# Antibody substitutions against a Planctomycetia metallopeptidase

The target is a metallopeptidase from Planctomycetia, possibly a single domain of it. The site spans helices, strands and loops, mixing charged side chains with hydrophobic patches.

Target sequence: MMILHELAHAYHDQVFGFEHPRIKAAYNRVAAEGIYDSVQRNNGKMERAYGMNNHKEYFAESSEAFFGTNDFYPFDHEQLKRHDPRMDRLLGELWRTAEP

Starting antibody Fv: VH: EVQLQESGAELVRPGTSVKMSCKAAGYTFTNYFMGWVKQRPGHGLEWIGDIDPADGYVNYNEKFKGKATLTADTSSSTAYMQLSSLTSEDSALYYCARRKRGGSRAFDYWGQGTLVTVSA VL: DIVMTQSPASLSASVGETVTITCRASENIFVLLTWYQQKQGKSPQLLVYNSNKLAEGVPSRFSGSGSGTQFSLKINSLQPEDFGSYYCQHTLGIEYTFGTGTKLEIK

Predicted structure:
Amino acid sequence: MMILHELAHAYHDQVFGFEHPRIKAAYNRVAAEGIYDSVQRNNGKMERAYGMNNHKEYFAESSEAFFGTNDFYPFDHEQLKRHDPRMDRLLGELWRTAEP
Amino acid sequence: EVQLQESGAELVRPGTSVKMSCKAAGYTFTNYFMGWVKQRPGHGLEWIGDIDPADGYVNYNEKFKGKATLTADTSSSTAYMQLSSLTSEDSALYYCARRKRGGSRAFDYWGQGTLVTVSA
Amino acid sequence: DIVMTQSPASLSASVGETVTITCRASENIFVLLTWYQQKQGKSPQLLVYNSNKLAEGVPSRFSGSGSGTQFSLKINSLQPEDFGSYYCQHTLGIEYTFGTGTKLEIK
Repeated sequence: MMILHELAHAYHDQVFGFEHPRIKAAYNRVAAEGIYDSVQRNNGKMERAYGMNNHKEYFAESSEAFFGTNDFYPFDHEQLKRHDPRMDRLLGELWRTAEP
Repeated sequence: EVQLQESGAELVRPGTSVKMSCKAAGYTFTNYFMGWVKQRPGHGLEWIGDIDPADGYVNYNEKFKGKATLTADTSSSTAYMQLSSLTSEDSALYYCARRKRGGSRAFDYWGQGTLVTVSA
Repeated sequence: DIVMTQSPASLSASVGETVTITCRASENIFVLLTWYQQKQGKSPQLLVYNSNKLAEGVPSRFSGSGSGTQFSLKINSLQPEDFGSYYCQHTLGIEYTFGTGTKLEIK
């Protein structure tokens, strides 16, 4: 996950720019709604999701769930799709990762 | 003292629309979401959706998309719900309820309900 | 969608008895469960949040418990004002599904 996390940051910066308005808008929306204020971490504890530190971490953490396994709920793509359907759709667009 | 005052009962015909209101008092209107909940006798509670009055963003229950439209007027601290294309299944008691932005995200204060009766 | 199922659908009890109402979620909702009380002819009122935390002003005879998919609300030493309907609700994600309800009637 560390490699995917850092790759997501690099992709964010190099392809869109860190100030991509749709990523920032999505972050601000979920922060206002509070859906990440108390989620399960992979150690079993309920915590504030790391992705709520800023919009860059939100993109990276959500991408980890989208492609693999994240260390905070939502842990995987199916959970992300249900938990944060707006970000799920946006990641599909931004990564252009429709199956080959 | 937090108060949510809903508009009065409505008797309406099938195929029409109705718009009800929920006037908030005793708190900063834009600091909380406003939710709407349907209750039919014997059917329990159904969440319809909620609106963020700060920017007008609405989360809808998929079941009520196209049926309900939520709006808010910050100048009057009033939330509104419009129901369209009314049928007898829309006859119910409709509550507005305030929801916290974070933390518990619970509905901590409720209006008295607006009774809608759809009758031919 | 996460389905919330309560049991029993109704029960009868006397003042002074202790009762337990259950709520089951079709999927793991962790501790993100809320209980509401609705007295006859009144609006619902917040009772318990995050599974086991009492809302302000709620008497200590109420207690909530559970995590994952199974949750309980316990009412010790029932009082006349406790009769009515009880609803659970999950708050996971952007969905706010209510349980099917439990009606608590005076015996």

Numbering is sequential along each chain, not an antibody scheme. The heavy chain initially meets target R29, the stretch from A32 to I35, and R86. The light chain meets target I35, Q40, M46, Y73, R82 and P85.

All structures and binding effects here are computed, and none has been checked by experiment. Each mutant is made from, and compared with, the incumbent, the best design so far.

## Heavy-chain G103A and R105L

What happens when CDR-H3 gains a methyl group and trades arginine for leucine?

Result: The modelled interaction gets far weaker. Heavy-chain R105 originally hydrogen-bonds to the backbone of target E33 and lies against G34 and I35, while heavy-chain G103 grazes target D37. Leucine's side chain cannot donate that bond, a possible cause, but the mutant cannot be placed reliably.

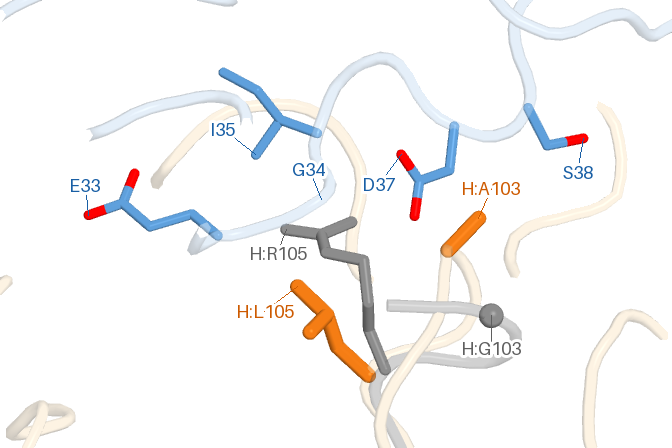
Heavy-chain G103A and R105L are overlaid on the earlier pose near target E33, G34, I35 and D37, with old side chains gray, new ones orange and target residues blue. Each close-up shows one of several predicted models, with close polar atoms joined by dashes; a bond that most other predictions lack is treated as absent in the text.

## Heavy-chain R99H and R101M

Can histidine and methionine replace these CDR-H3 arginines?

Result: By the model, binding becomes much less likely. In the incumbent, heavy-chain R99 skims target E33, and heavy-chain R101 shares a backbone hydrogen bond with target G34. No dependable pose emerges, though losing positive charge near an acidic residue may contribute.

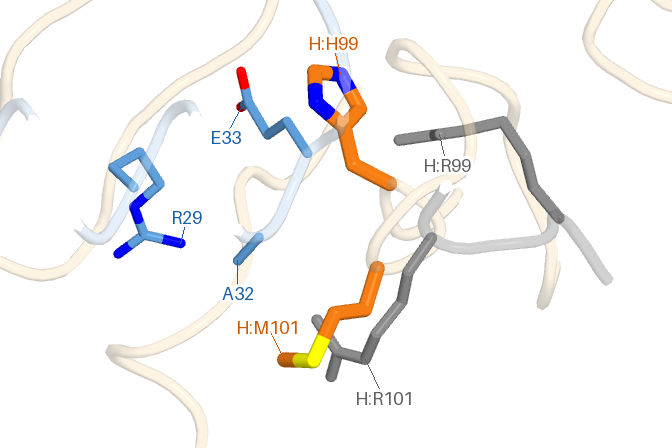
Heavy-chain R99H and R101M appear with target R29, A32 and E33.

## Heavy-chain G102N and R105W

How does CDR-H3 respond to asparagine and tryptophan?

Result: Predicted binding weakens sharply, leaving the pose uncertain. Heavy-chain G102 originally brushes target G34 and D37. Asparagine may restrict the loop, while rigid tryptophan may fail to reproduce arginine's bond to the target E33 backbone.

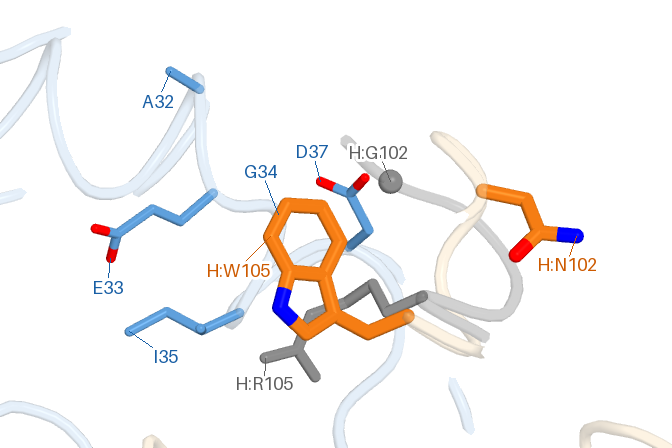
Heavy-chain G102N and R105W are superimposed on the earlier pose beside target E33, G34, I35 and D37.

## Light-chain L92Y and I94V

What follows from enlarging one CDR-L3 side chain and shrinking another?

Result: This mutant is far less likely to bind, by the model. The incumbent's light-chain L92 rests against target Y73, and its I94 against target I35 and P85. Tyrosine could crowd one patch and valine underfill the other, but there is no reliable pose to check.

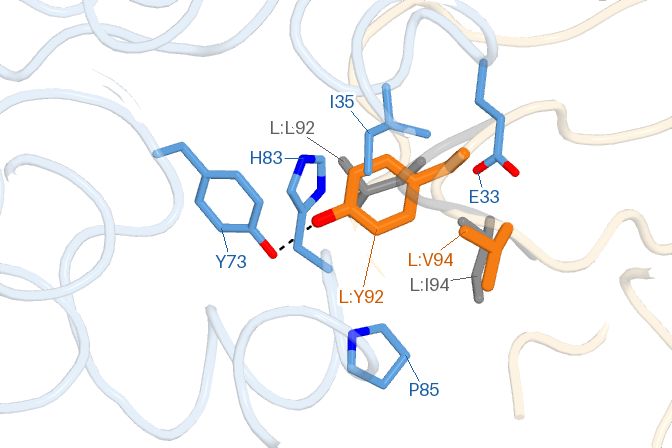
Light-chain L92Y and I94V are shown with target I35, Y73 and P85.

## Heavy-chain Y57D and light-chain F30I

What does removing aromatic rings from CDR-H2 and CDR-L1 do?

Result: The computed interaction gets much weaker, with no settled placement. Heavy-chain Y57 starts against target R29 and R86, hydrogen-bonding to the latter, while light-chain F30 covers target Q40, M46 and Y73. Aspartate complements arginine's charge, but both replacements give up broad surfaces that may matter more.

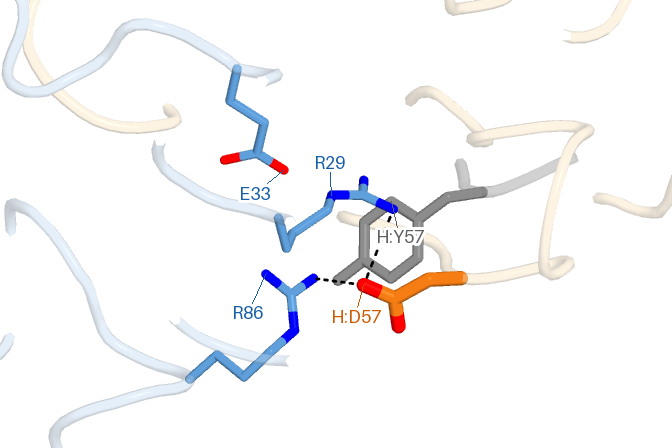
Heavy-chain Y57D is drawn with target R29, E33 and R86.

## Light-chain F30W and L92F

How do larger, aromatic residues fare in CDR-L1 and CDR-L3?

Result: The model makes binding far less likely. Both original residues contact target Y73, so enlarging them together may overfill a shared space. The mutant's pose is too uncertain to confirm this.

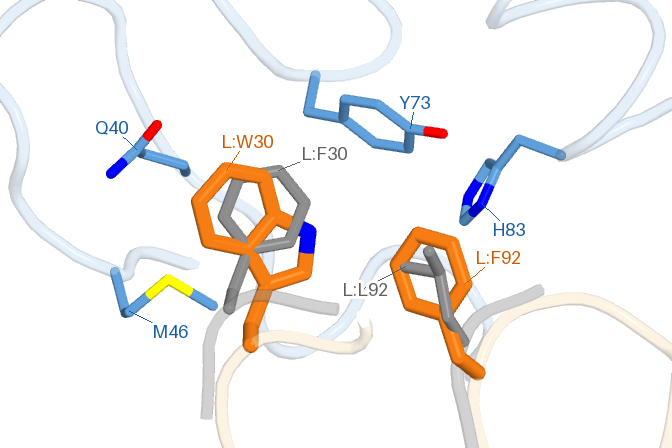
Light-chain F30W and L92F appear beside target Q40, M46 and Y73.

## Light-chain V31T and Y96L

What comes of threonine in CDR-L1 together with leucine in CDR-L3?

Result: The modelled interaction gets stronger, and this mutant becomes the incumbent. Light-chain T31 only grazes target M46, where valine made fuller contact, and light-chain position 96 has no persistent contact before or after.

Elsewhere, heavy-chain R99 gains a salt bridge to target E33, and light-chain I94 gains contact with target E33 while losing P85. An indirect rearrangement may therefore explain the gain, although it also brings heavy-chain D50 near the like charge of target E33. Neither substitution can take sole credit.

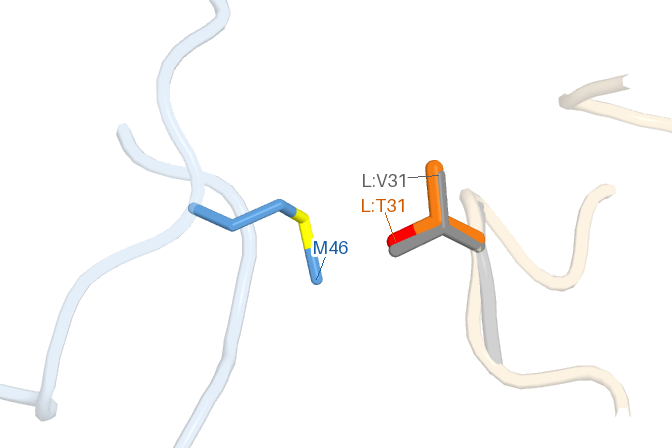
Light-chain V31T is shown beside target M46.

## Heavy-chain A106H and light-chain I94L

Does histidine in CDR-H3, paired with altered branching in CDR-L3, change the prediction?

Result: Binding is more likely, by the model, and both substitutions carry forward. Light-chain L94 keeps isoleucine's contacts with target E33 and I35, while neither residue at heavy-chain 106 steadily touches the target. Heavy-chain G102 gains a backbone-to-backbone hydrogen bond with target A32, suggesting that CDR-H3 sits more favorably.

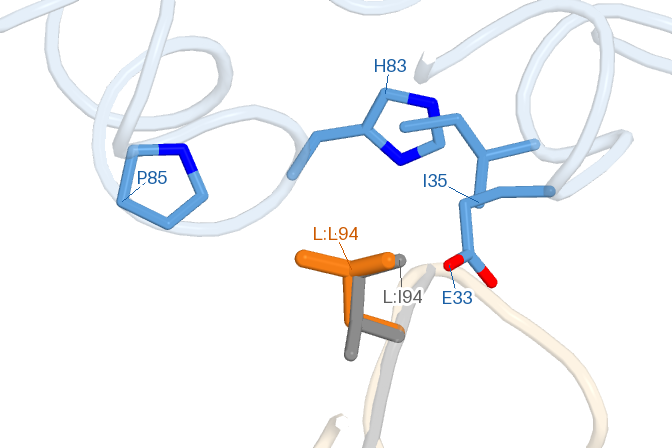
Light-chain I94L appears with target E33, I35, H83 and P85.

## Heavy-chain R99K and G102S

Are lysine and serine interchangeable with arginine and glycine in CDR-H3?

Result: The predicted interaction gets weaker, so the incumbent stays. Heavy-chain K99 loses the salt bridge to target E33 despite keeping its charge. Heavy-chain S102 loses the backbone bond to target A32 and merely brushes D37. Arginine's reach or glycine's backbone freedom may be needed, and added contact between heavy-chain R105 and target G34 does not compensate.

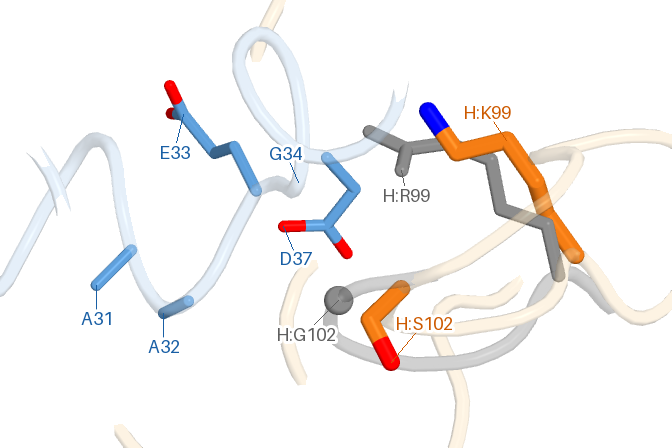
Heavy-chain R99K and G102S are drawn with target A32, E33, G34 and D37.

## Heavy-chain Y57I and G102I

What does isoleucine do in both CDR-H2 and CDR-H3?

Result: Modelled binding becomes far weaker. Heavy-chain I57 still lies against target R29, but heavy-chain I102 exchanges the backbone bond to target A32 for a glancing touch on D37. This repeats the serine pattern, hinting that the loop prefers glycine, though neither mutant isolates the effect.

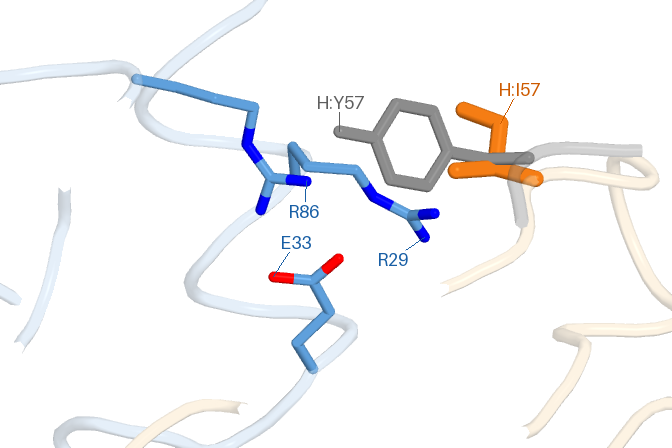
Heavy-chain Y57I is shown with target R29, E33 and R86.

## Heavy-chain R105Y and light-chain L92M

How does tyrosine in CDR-H3 combine with methionine in CDR-L3?

Result: The pair is much less likely to bind, by the model, and lacks a trustworthy pose. The incumbent's heavy-chain R105 contacts target I35 and holds E33 by both a backbone hydrogen bond and a salt bridge. Tyrosine, like leucine and tryptophan earlier, removes the charge, a plausible common cause. Methionine may also alter light-chain L92's fit against target Y73.

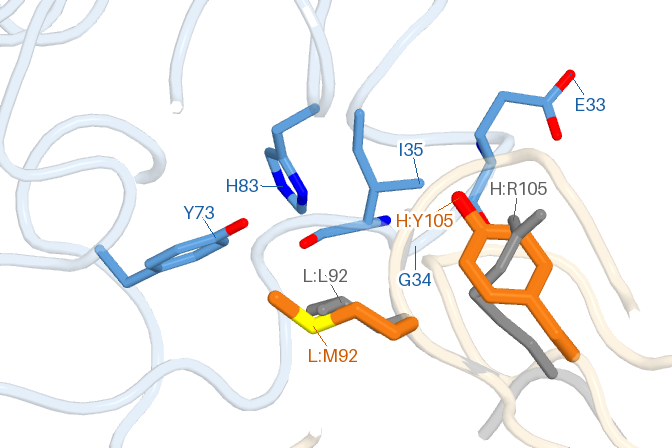
Heavy-chain R105Y and light-chain L92M are overlaid on the earlier pose near target E33, I35 and Y73.

## Heavy-chain Y57Q and R99H

What is the effect of glutamine in CDR-H2 and histidine in CDR-H3?

Result: The computed interaction weakens greatly, and the mutant's placement is unresolved. Glutamine lacks the ring that rests on target R29, and mostly neutral histidine is unlikely to preserve arginine's salt bridge to target E33.

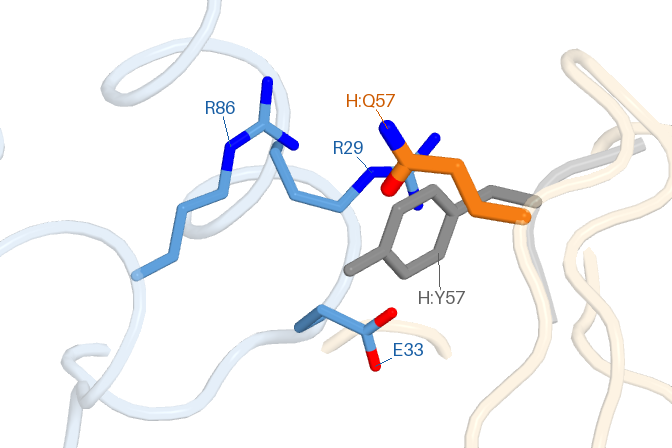
Heavy-chain Y57Q is superimposed on the earlier pose beside target R29, E33 and R86.

## Heavy-chain F33L and D52W

What if CDR-H1 loses a ring while CDR-H2 gains tryptophan?

Result: Binding is predicted to be far less likely. Heavy-chain F33 covers target A32 and E33, whereas leucine scarcely reaches A32. Heavy-chain W52 contacts target A32 but forfeits aspartate's salt bridge to R29. Light-chain L94 also shifts from target E33 to R86. Added hydrophobic bulk seems a poor exchange for the original fit and charge pairing.

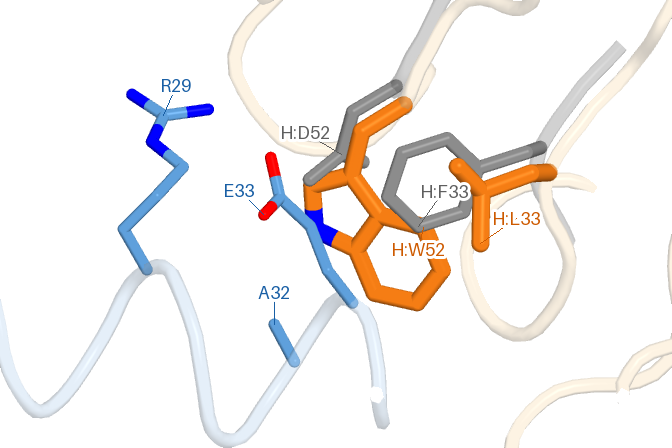
Heavy-chain F33L and D52W appear with target R29, A32 and E33.

## Heavy-chain V58P and F107Y

How do proline in CDR-H2 and an added hydroxyl in CDR-H3 affect the design?

Result: The modelled interaction strengthens, giving a new incumbent. Neither position makes lasting target contact before or after. However, heavy-chain D52 now nestles against target R29, and light-chain L94 reaches target R86. The substitutions may adjust loop shape, but the contacts do not establish how.

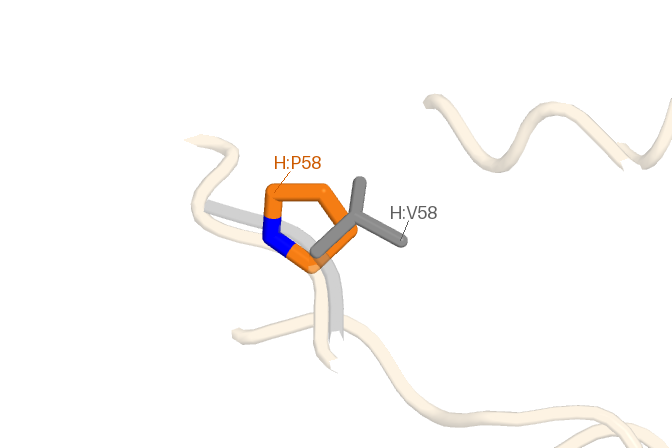
Heavy-chain V58P is shown with no target residue near enough to draw.

## Light-chain T31I and L32Q

What happens when neighboring CDR-L1 positions swap polar and hydrophobic character?

Result: Predicted binding gets weaker, and the incumbent remains. Light-chain I31 makes fuller contact with target M46 than threonine does, but light-chain Q32 abandons leucine's M46 contact for a hydrogen bond to the target S38 backbone. Light-chain E27 also gains packing against target R82. Losing leucine's hydrophobic contact may outweigh these gains.

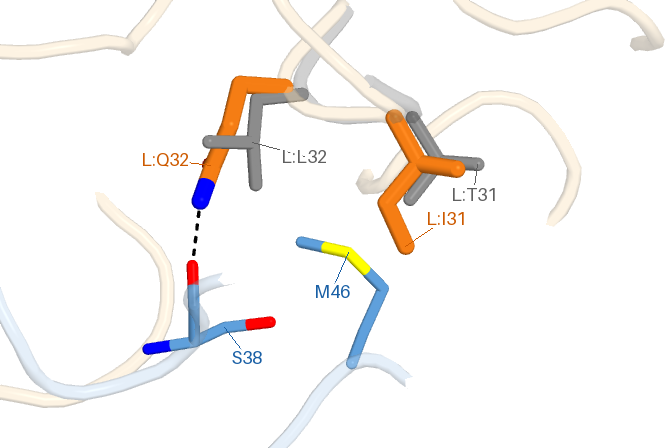
Light-chain T31I and L32Q are drawn beside target S38 and M46.

## The final design and what the target wants

The best design carries light-chain V31T, I94L and Y96L with heavy-chain V58P, A106H and F107Y. Its modelled interaction is far stronger than the starting design's, and its interface is predicted with confidence.

Final sequence: VH: EVQLQESGAELVRPGTSVKMSCKAAGYTFTNYFMGWVKQRPGHGLEWIGDIDPADGYPNYNEKFKGKATLTADTSSSTAYMQLSSLTSEDSALYYCARRKRGGSRHYDYWGQGTLVTVSA VL: DIVMTQSPASLSASVGETVTITCRASENIFTLLTWYQQKQGKSPQLLVYNSNKLAEGVPSRFSGSGSGTQFSLKINSLQPEDFGSYYCQHTLGLELTFGTGTKLEIK

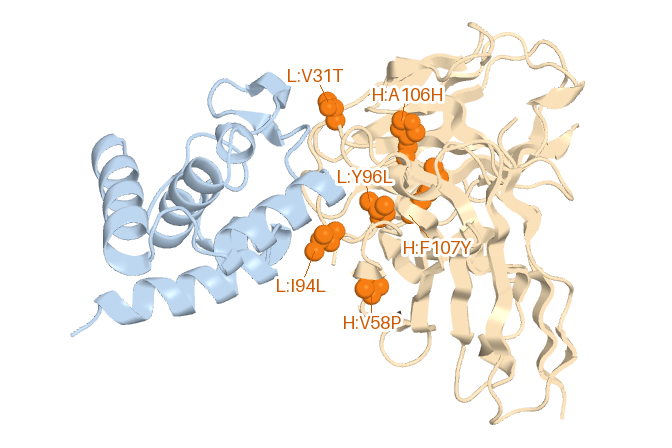
The final complex shows the target in pale blue, the binder in pale orange and side chains changed from the start as orange spheres.

Along target A32 to D37, the predictions favor heavy-chain arginines at 99 and 105, both finally bonded to the target E33 backbone, supported by aromatic heavy-chain F33 and hydrogen-bonding N59. They also favor heavy-chain glycines at 102 and 103, whose backbones bond to target A32 and D37 respectively.

The target's arginines are met by acidic or aromatic partners: heavy-chain D52 and D55 pair with target R29, heavy-chain Y57 spans target R29 and R86, and light-chain E27 pairs with target R82. On the light chain, the model prefers phenylalanine at 30 and leucines at 32, 92 and 94, together covering target M46, Y73 and I35.

The predictions disfavor replacing the CDR-H3 arginines or glycines, removing interface rings or the acid at heavy-chain 52, adding bulk near target Y73, and making light-chain 32 polar. Gains accompany conservative changes at contacts and substitutions in supporting positions. Because all substitutions come in pairs, each single-position preference remains an inference.